# Editing a minibinder against arsenate reductase

The target is arsenate reductase: MSPTPAPKPSVLFVCVHNAGRSQMAAGFLRELAGGSIEVRSAGSAPAETINPVAVDAMRELGIDITRNSPTLLDTDTVRTSDVVITMGCGDTCPIFPGKRYEDWVLDDPAGQGLDSVRRIRDEIRTRVEALIVDLAPDAGTKSTEPTITSTPITEAAAND

The starting binder is: SYVEREIEKSVRRVTAETIEEYKEKGIPLDFSALFLDIFKKANKDLYRLKKRLGLSEEEYAEYQFALMQFLYYYLKEVLKQQ

Predicted starting complex, target first:
């Protein structure tokens, strides 16, 4: 993207199904950044519907993610995003040279109950908060970019 | 284009071989597992083609998206027949 007078950064969250992790991350970023960041999400092999347990978990925090639908990742969306954050899609998110990619290691909420999904949700929130600090220059935040290493959620069999 | 046709040939062949492998080993035909496995194998074919034809990194990424998109719809179709 050529430099333009549009200062709003754009973030693309990608997981396999675009039904859990990337939807929750997008929901948090939209809610917490207050319109200062353009938010997108997609899946390399999208599901038909958003994970209903993820919907419930986000609703507990007053965030409605049901207006989004799982969407197939495409070239234009990746090419026009400033930051691409992968969340368990492995090699299925091709890499354009020079584009900023980050990989967030997170458990998959698919097939998990609400307690497990809450833990995944809370880890995602922490990482999104750090991302906002990095991308929102008016946040007044120290330049120390936290390495967000969440506590692993072992035996949480989630496939997203 | 020539590369797109080669991608389709590779995906069709690898899909058939991988499904047969899963059946022989008793592995469930899970869409996500098959998709990731087939993509990895077909992408090796595409990488060889990239080197042979001198495709740029940007062209390679674009063809990887073409592979991913073709595989997504193709595998959905194939699994309906199982």
């Amino acid at each position: 993207m050529s430099p333009t007078p549009a200062p709003k950064p754009s973030v693309l969250f990608v997981c396999v199904h675009n039904a859990g992790r990337s939807q929750m991350a997008a929901g948090f970023l939209r809610e917490l950044a207050g319109g200062s960041i353009e938010v997108r999400s997609a899946g390399s092999a999208p599901a038909e519907t958003i994970n209903p347990v993820a919907v419930d978990a986000m609703r507990e925090l007053g965030i409605d993610i049901t207006r989004n639908s799982p969407t197939l990742l495409d070239t234009d969306t990746v090419r026009t995003s400033d930051v691409v954050i992968t969340m368990g899609c492995g090699d299925t998110c091709p890499i354009f040279p020079g584009k900023r990619y980050e990989d967030w290691v997170l458990d998959d909420p698919a097939g998990q109950g609400l307690d497990s999904v809450r833990r995944i949700r809370d880890e995602i929130r922490t990482r999104v908060e750090a991302l906002i600090v990095d991308l929102a220059p008016d946040a007044g935040t120290k330049s120390t970019e936290p390495t967000i290493t969440s506590t692993p959620i072992t035996e949480a069999a989630a496939n997203d | 284009s020539y590369v797109e046709r080669e991608i389709e040939k590779s995906v069709r062949r690898v899909t058939a071989e991988t499904i047969e492998e899963y059946k022989e080993k008793g592995i469930p035909l899970d869409f996500s597992a098959l998709f990731l496995d087939i993509f990895k194998k077909a992408n090796k074919d595409l990488y060889r083609l990239k080197k042979r034809l001198g495709l740029s990194e940007e062209e390679y990424a674009e063809y990887q998206f073409a592979l991913m998109q073709f595989l997504y719809y193709y595998l959905k179709e194939v699994l309906k027949q199982q």

Every structure and binding outcome here is a prediction drawn from a modeled interface, not a measurement.

## Q64V

Q64V, in the binder's third helix, ranks worse than the starting sequence. The glutamine rests against P94 in a target loop, and a shorter, branched valine may not reach that far. The mutant cannot be placed reliably on the target, so this remains a guess. Q64 stays.

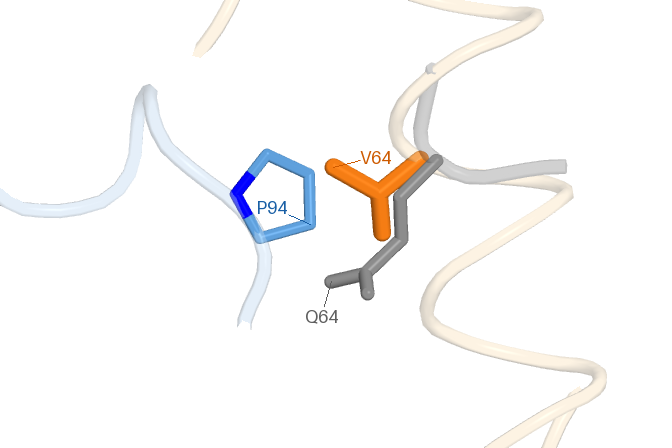
Q64V beside target P94, with the old side chain in gray, the new one in orange and the target in blue. These views use one predicted model apiece and draw its polar contacts as dashes; the description keeps to bonds found in a majority of the models.

## F65A

F65A, one residue along, is predicted to destabilize the complex severely. The phenylalanine covers a broad, largely nonpolar patch formed by target L73, D74, T75, V78, P94 and F96. Alanine yields no trustworthy bound model, presumably because a methyl group leaves most of that surface bare.

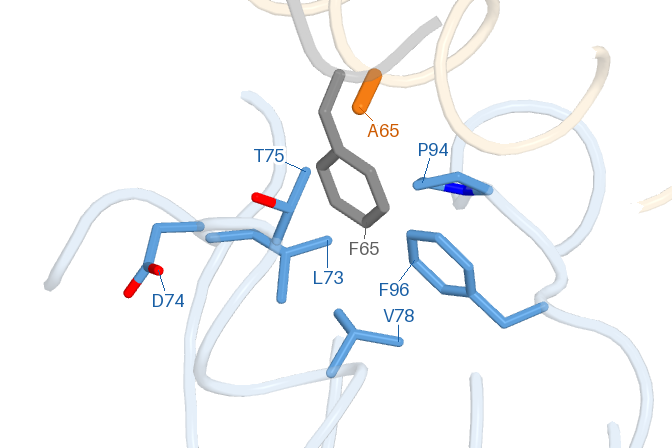
F65A with target L73, D74, T75, V78, P94 and F96.

## F65H

The F65H mutant is expected to be a far weaker binder than the starting sequence. Histidine keeps a flat ring, but a smaller, more polar one, which probably suits target L73, V78 and F96 poorly. Its placement is too uncertain to read any new contacts.

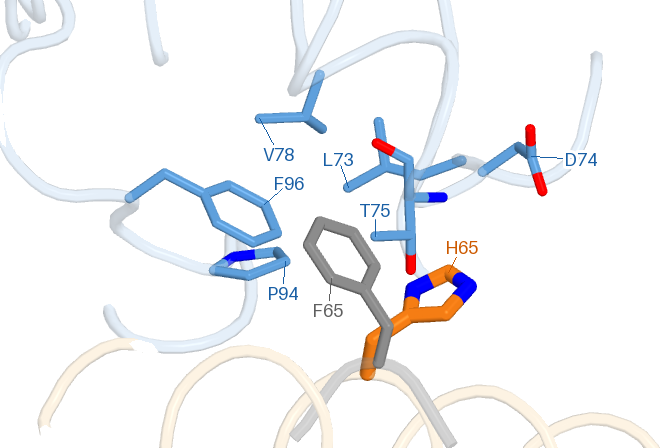
F65H among target L73, D74, T75, V78, P94 and F96.

## S32H

In the second helix, S32H is predicted to stabilize the complex. Serine offers a hydrogen bond to target H17, whereas histidine lies against H17 and A45 and hydrogen-bonds to the A45 backbone. The ring seems to supply both surface and a well-placed polar group. Elsewhere, binder E58 reaches target P97, and binder K76 forms a salt bridge with target E48. This mutant becomes the parent sequence.

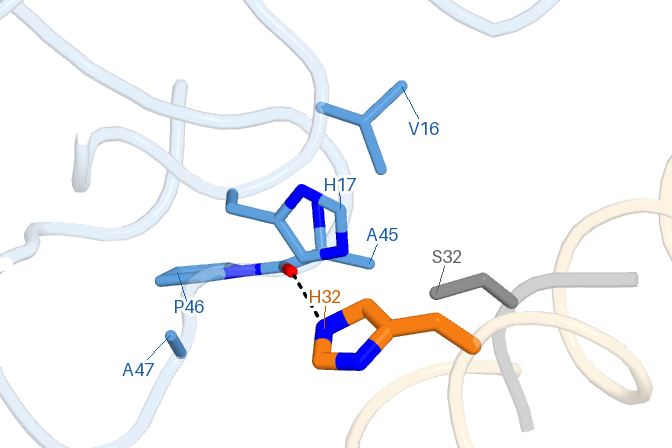
S32H with target V16, H17, A45, P46 and A47.

## F35W

Adding F35W, a turn along the same helix, gives a mutant that ranks better than the parent sequence. Tryptophan meets the same target residues as phenylalanine, S44, A45 and T92, and its larger ring probably fills the space between them more completely.

The surroundings adjust too. Binder M68 gains target T92 and P94, while binder L36, F39 and E58 lose target V16, D91 and P97, respectively. The parent sequence now carries S32H/F35W.

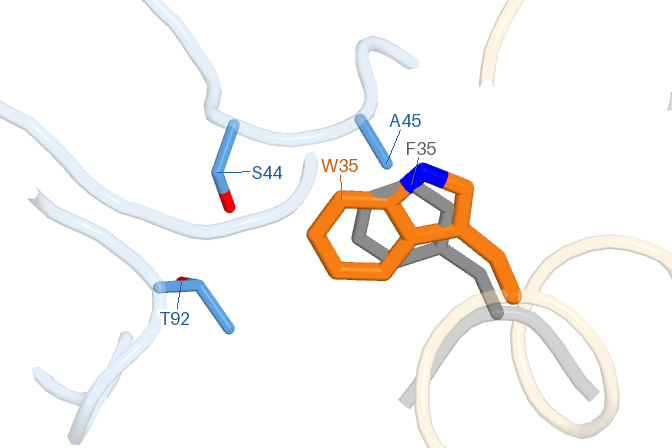
F35W beside target S44, A45 and T92.

## E62L

E62L, in the third helix, leaves the ranking essentially unchanged. Glutamate forms a salt bridge with target R79 and touches F96; leucine gives up R79, keeps F96 and adds T75. The salt bridge appears dispensable, perhaps because binder E58 also pairs with that arginine. The edit is not kept.

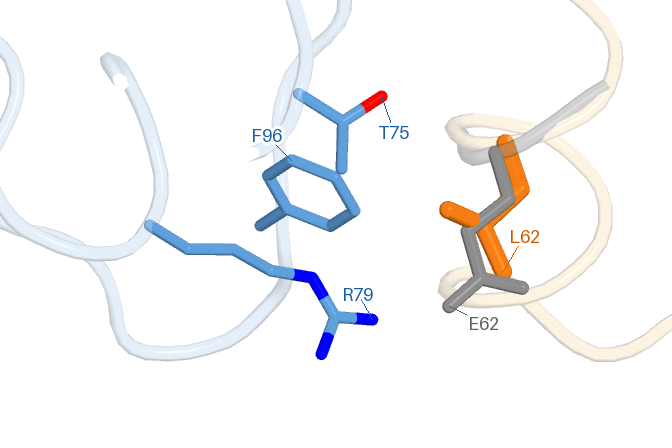
E62L with target T75, R79 and F96.

## A61S

With A61S, the design is expected to be a weaker binder. Alanine sits against target F96, and serine keeps that contact while adding a hydrogen bond to the target's I95 backbone. The contacts alone do not explain the loss, though stripping water from the hydroxyl may cost more than the new bond repays.

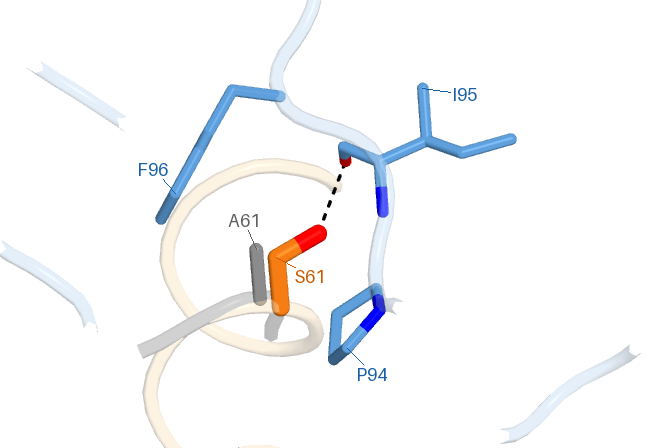
A61S beside target P94, I95 and F96.

## F65I

F65I ranks better than the parent sequence. Isoleucine retains target D74, T75, P94 and F96 but lets go of L73 and V78. Meanwhile, binder Q69 gains a hydrogen bond to the backbone of target L73, and binder E58 regains target P97. A more compact hydrophobic side chain may let the helix settle while still covering the patch. The parent sequence becomes S32H/F35W/F65I.

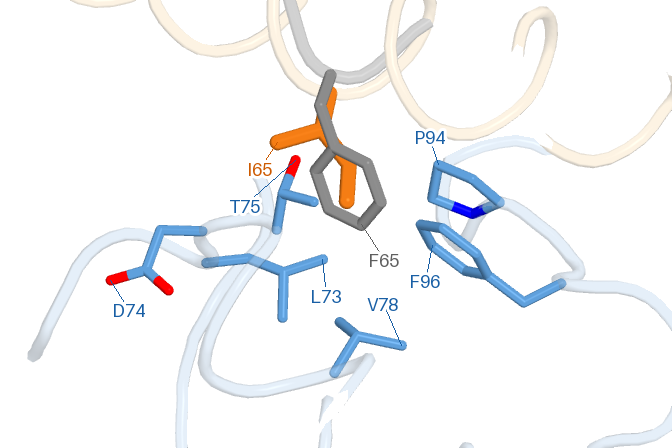
F65I with target L73, D74, T75, V78, P94 and F96.

## E62S

The E62S mutant ranks about level with the parent sequence. Serine replaces the salt bridge to target R79 with a hydrogen bond and no longer touches F96. Since leucine is also tolerated, binder position 62 seems to care little about charge or size. The glutamate stays.

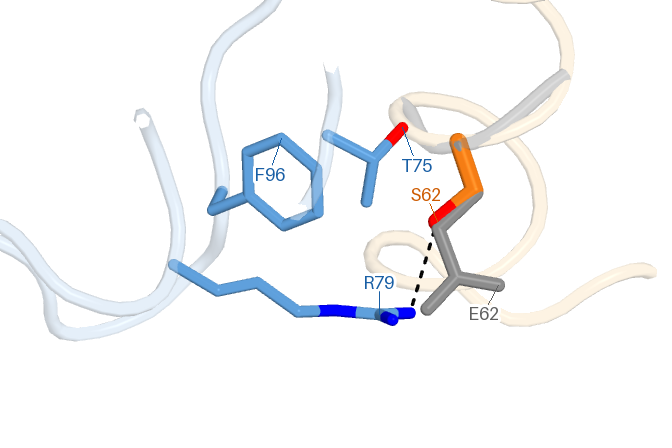
E62S near target T75, R79 and F96.

## I65S

I65S is predicted to destabilize the complex greatly. Isoleucine lies across target D74, T75, P94 and F96, and with serine no dependable bound arrangement emerges. Being both small and polar, serine probably combines the shortcomings of alanine and histidine at this position.

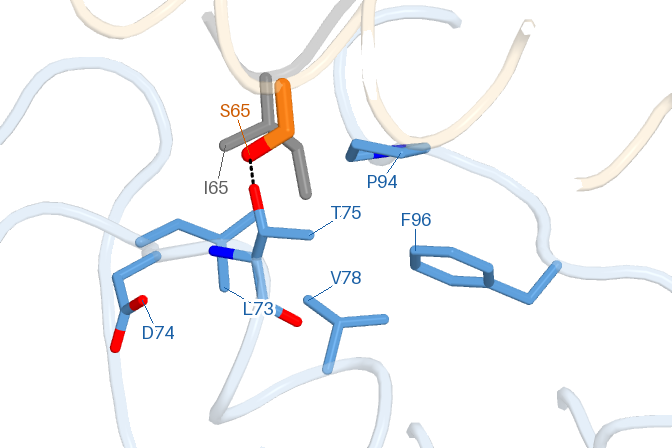
I65S among target L73, D74, T75, V78, P94 and F96.

## I65N

I65N ranks far worse than the parent sequence. Asparagine keeps target D74 and T75 and hydrogen-bonds to the L73 backbone, but it loses P94 and F96. Binder Q64 also comes off target P94. Because asparagine is close to isoleucine in size, the result suggests that this patch needs nonpolar character as well as bulk.

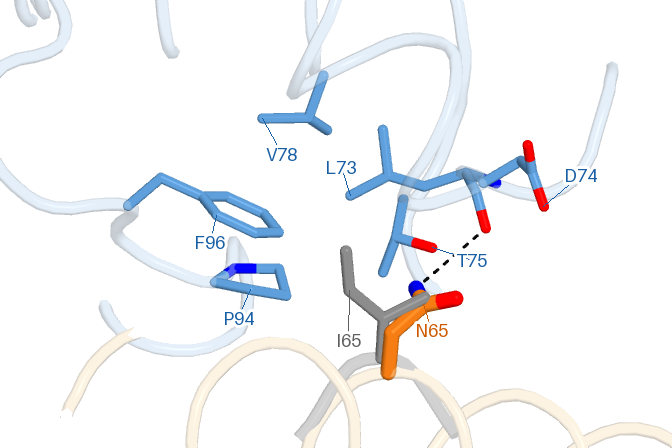
I65N with target L73, D74, T75, V78, P94 and F96.

## W35Q

Back in the second helix, W35Q is expected to make a much weaker binder. The tryptophan's packing against target S44, A45 and T92 gives way to a hydrogen bond with the S44 backbone. Binder M68 trades target T92 for L73, binder Y72 loses its bond to the target's P46 backbone, and binder K76 parts from target E48. The broad ring apparently helps seat the surrounding interface in a way that a flexible amide cannot.

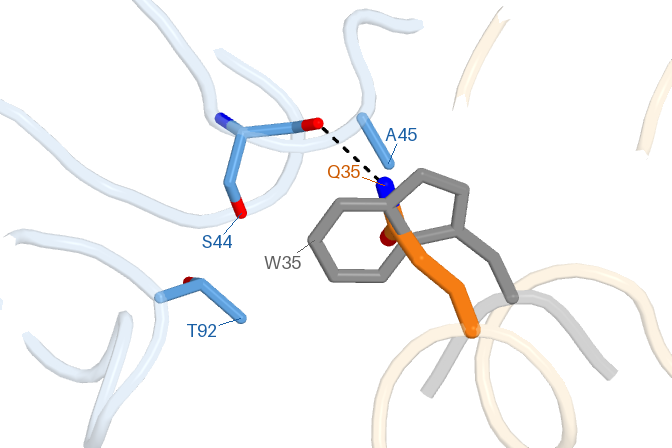
W35Q beside target S44, A45 and T92.

## A61V

The A61V mutant ranks worse than the parent sequence. Valine adds target P94 and I95 to the alanine's contact with F96, so lost packing is not the evident cause. It may crowd the loop, and its branched side chain is less comfortable in a helix. Taken with serine, it suggests that the site has little use for anything larger than a methyl group.

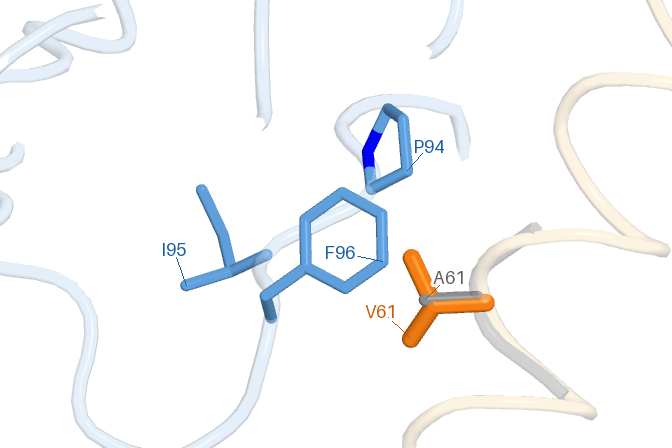
A61V next to target P94, I95 and F96.

## M68L

M68L, in the third helix, is predicted to stabilize the complex. Methionine touches target T92 and P94; leucine keeps P94, releases T92 and picks up S44, L72 and L73. Its forked, less flexible side chain probably fits more snugly between these target loops. The edit joins S32H/F35W/F65I in the parent sequence.

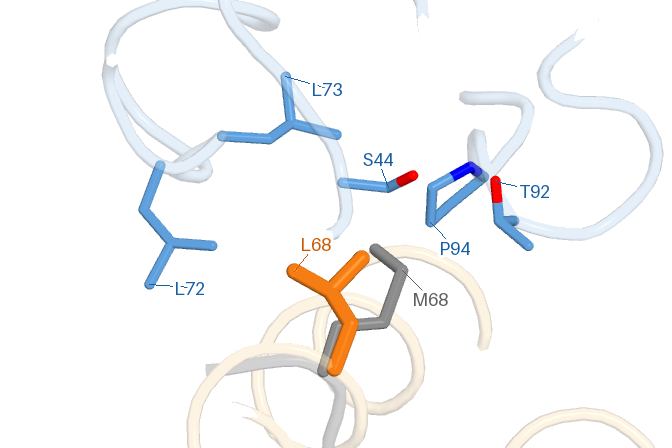
M68L with target S44, L72, L73, T92 and P94.

## L68H

With L68H, the design ranks far worse. Histidine still meets target S44 and P94, and it both touches T92 and hydrogen-bonds to its backbone, but it leaves target L72 and L73. Binder E62 also loses its packing against target R79. A polar ring seems a poor exchange for hydrocarbon contact with those leucines.

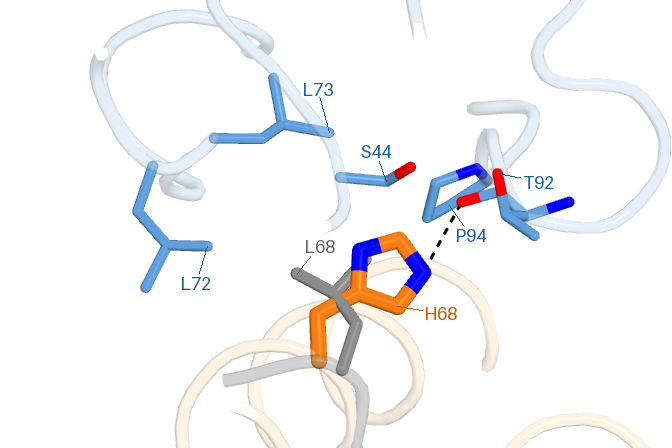
L68H among target S44, L72, L73, T92 and P94.

## Y73L

Y73L is predicted to leave the stability of the complex about where it is. The binder's tyrosine leans on target L72, while its replacement finds no lasting partner. Binder W35 gains target V16, binder I65 gains target L73, and binder L68 shifts from target L72 and L73 to T92. Either the tyrosine contributes little or these shifts compensate. The edit is not carried forward.

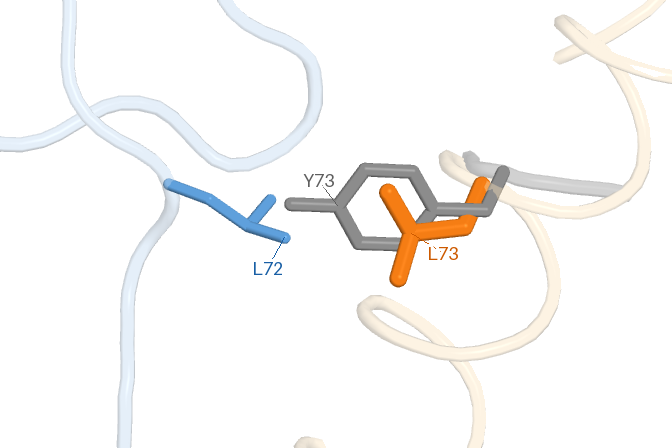
Binder Y73L beside target L72.

## Y72E

The Y72E mutant is expected to be a far weaker binder than the parent sequence. Tyrosine lies along target A45, P46 and L72 and hydrogen-bonds to the P46 backbone, whereas glutamate only grazes A45 and P46. Binder L68 loses target L72 and L73, although binder I65 gains the latter, and binder H32 moves its hydrogen bond from target A45 to H17. A flexible, charged side chain probably cannot replace a ring on this nonpolar surface.

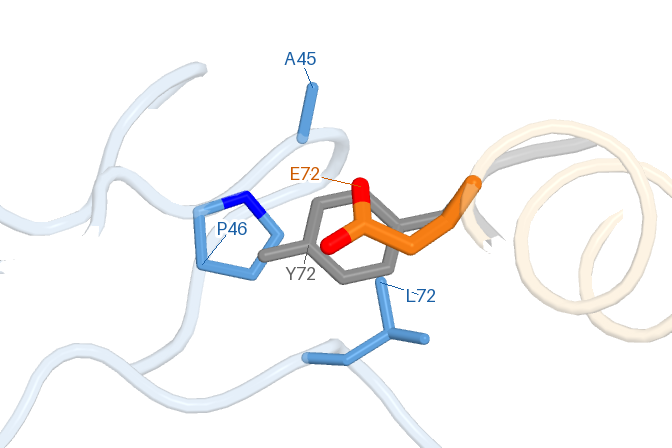
Binder Y72E with target A45, P46 and L72.

## The final design and what the target wants

The best design overall is S32H/F35W/F65I/M68L, which ranks far better than the start and has a confidently modeled interface.

Its sequence is: SYVEREIEKSVRRVTAETIEEYKEKGIPLDFHALWLDIFKKANKDLYRLKKRLGLSEEEYAEYQIALLQFLYYYLKEVLKQQ

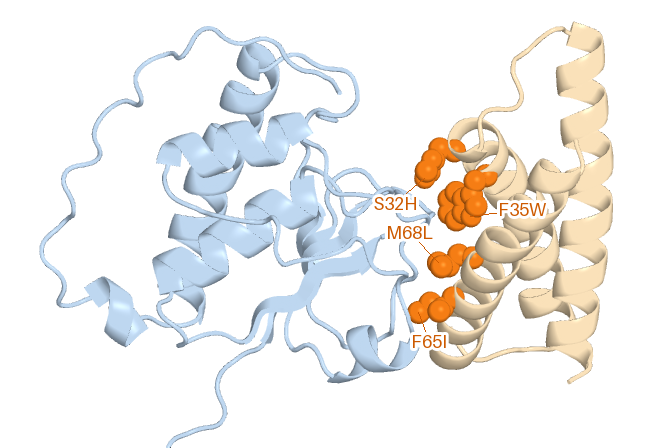
The whole final complex, with the target in pale blue, the binder in pale orange and the S32H/F35W/F65I/M68L side chains as orange spheres.

The predictions favor a hydrophobic center on the binder's third helix, with isoleucine at 65 against target P94 and F96, and leucine at 68 reaching target L72 and L73. Along the target's S44 to P46 loop they favor rings: histidine at binder position 32, tryptophan at 35 and tyrosine at 72, with H32 and Y72 combining packing and backbone hydrogen bonds. Among the residues tried, alanine is preferred at binder position 61 and glutamine at 64, while 62 and 73 tolerate change.

The predictions disfavor small or polar side chains at binder position 65, larger ones at 61, and polar or charged replacements at 35, 68 and 72. On this surface, a new backbone hydrogen bond is not expected to make up for lost nonpolar packing.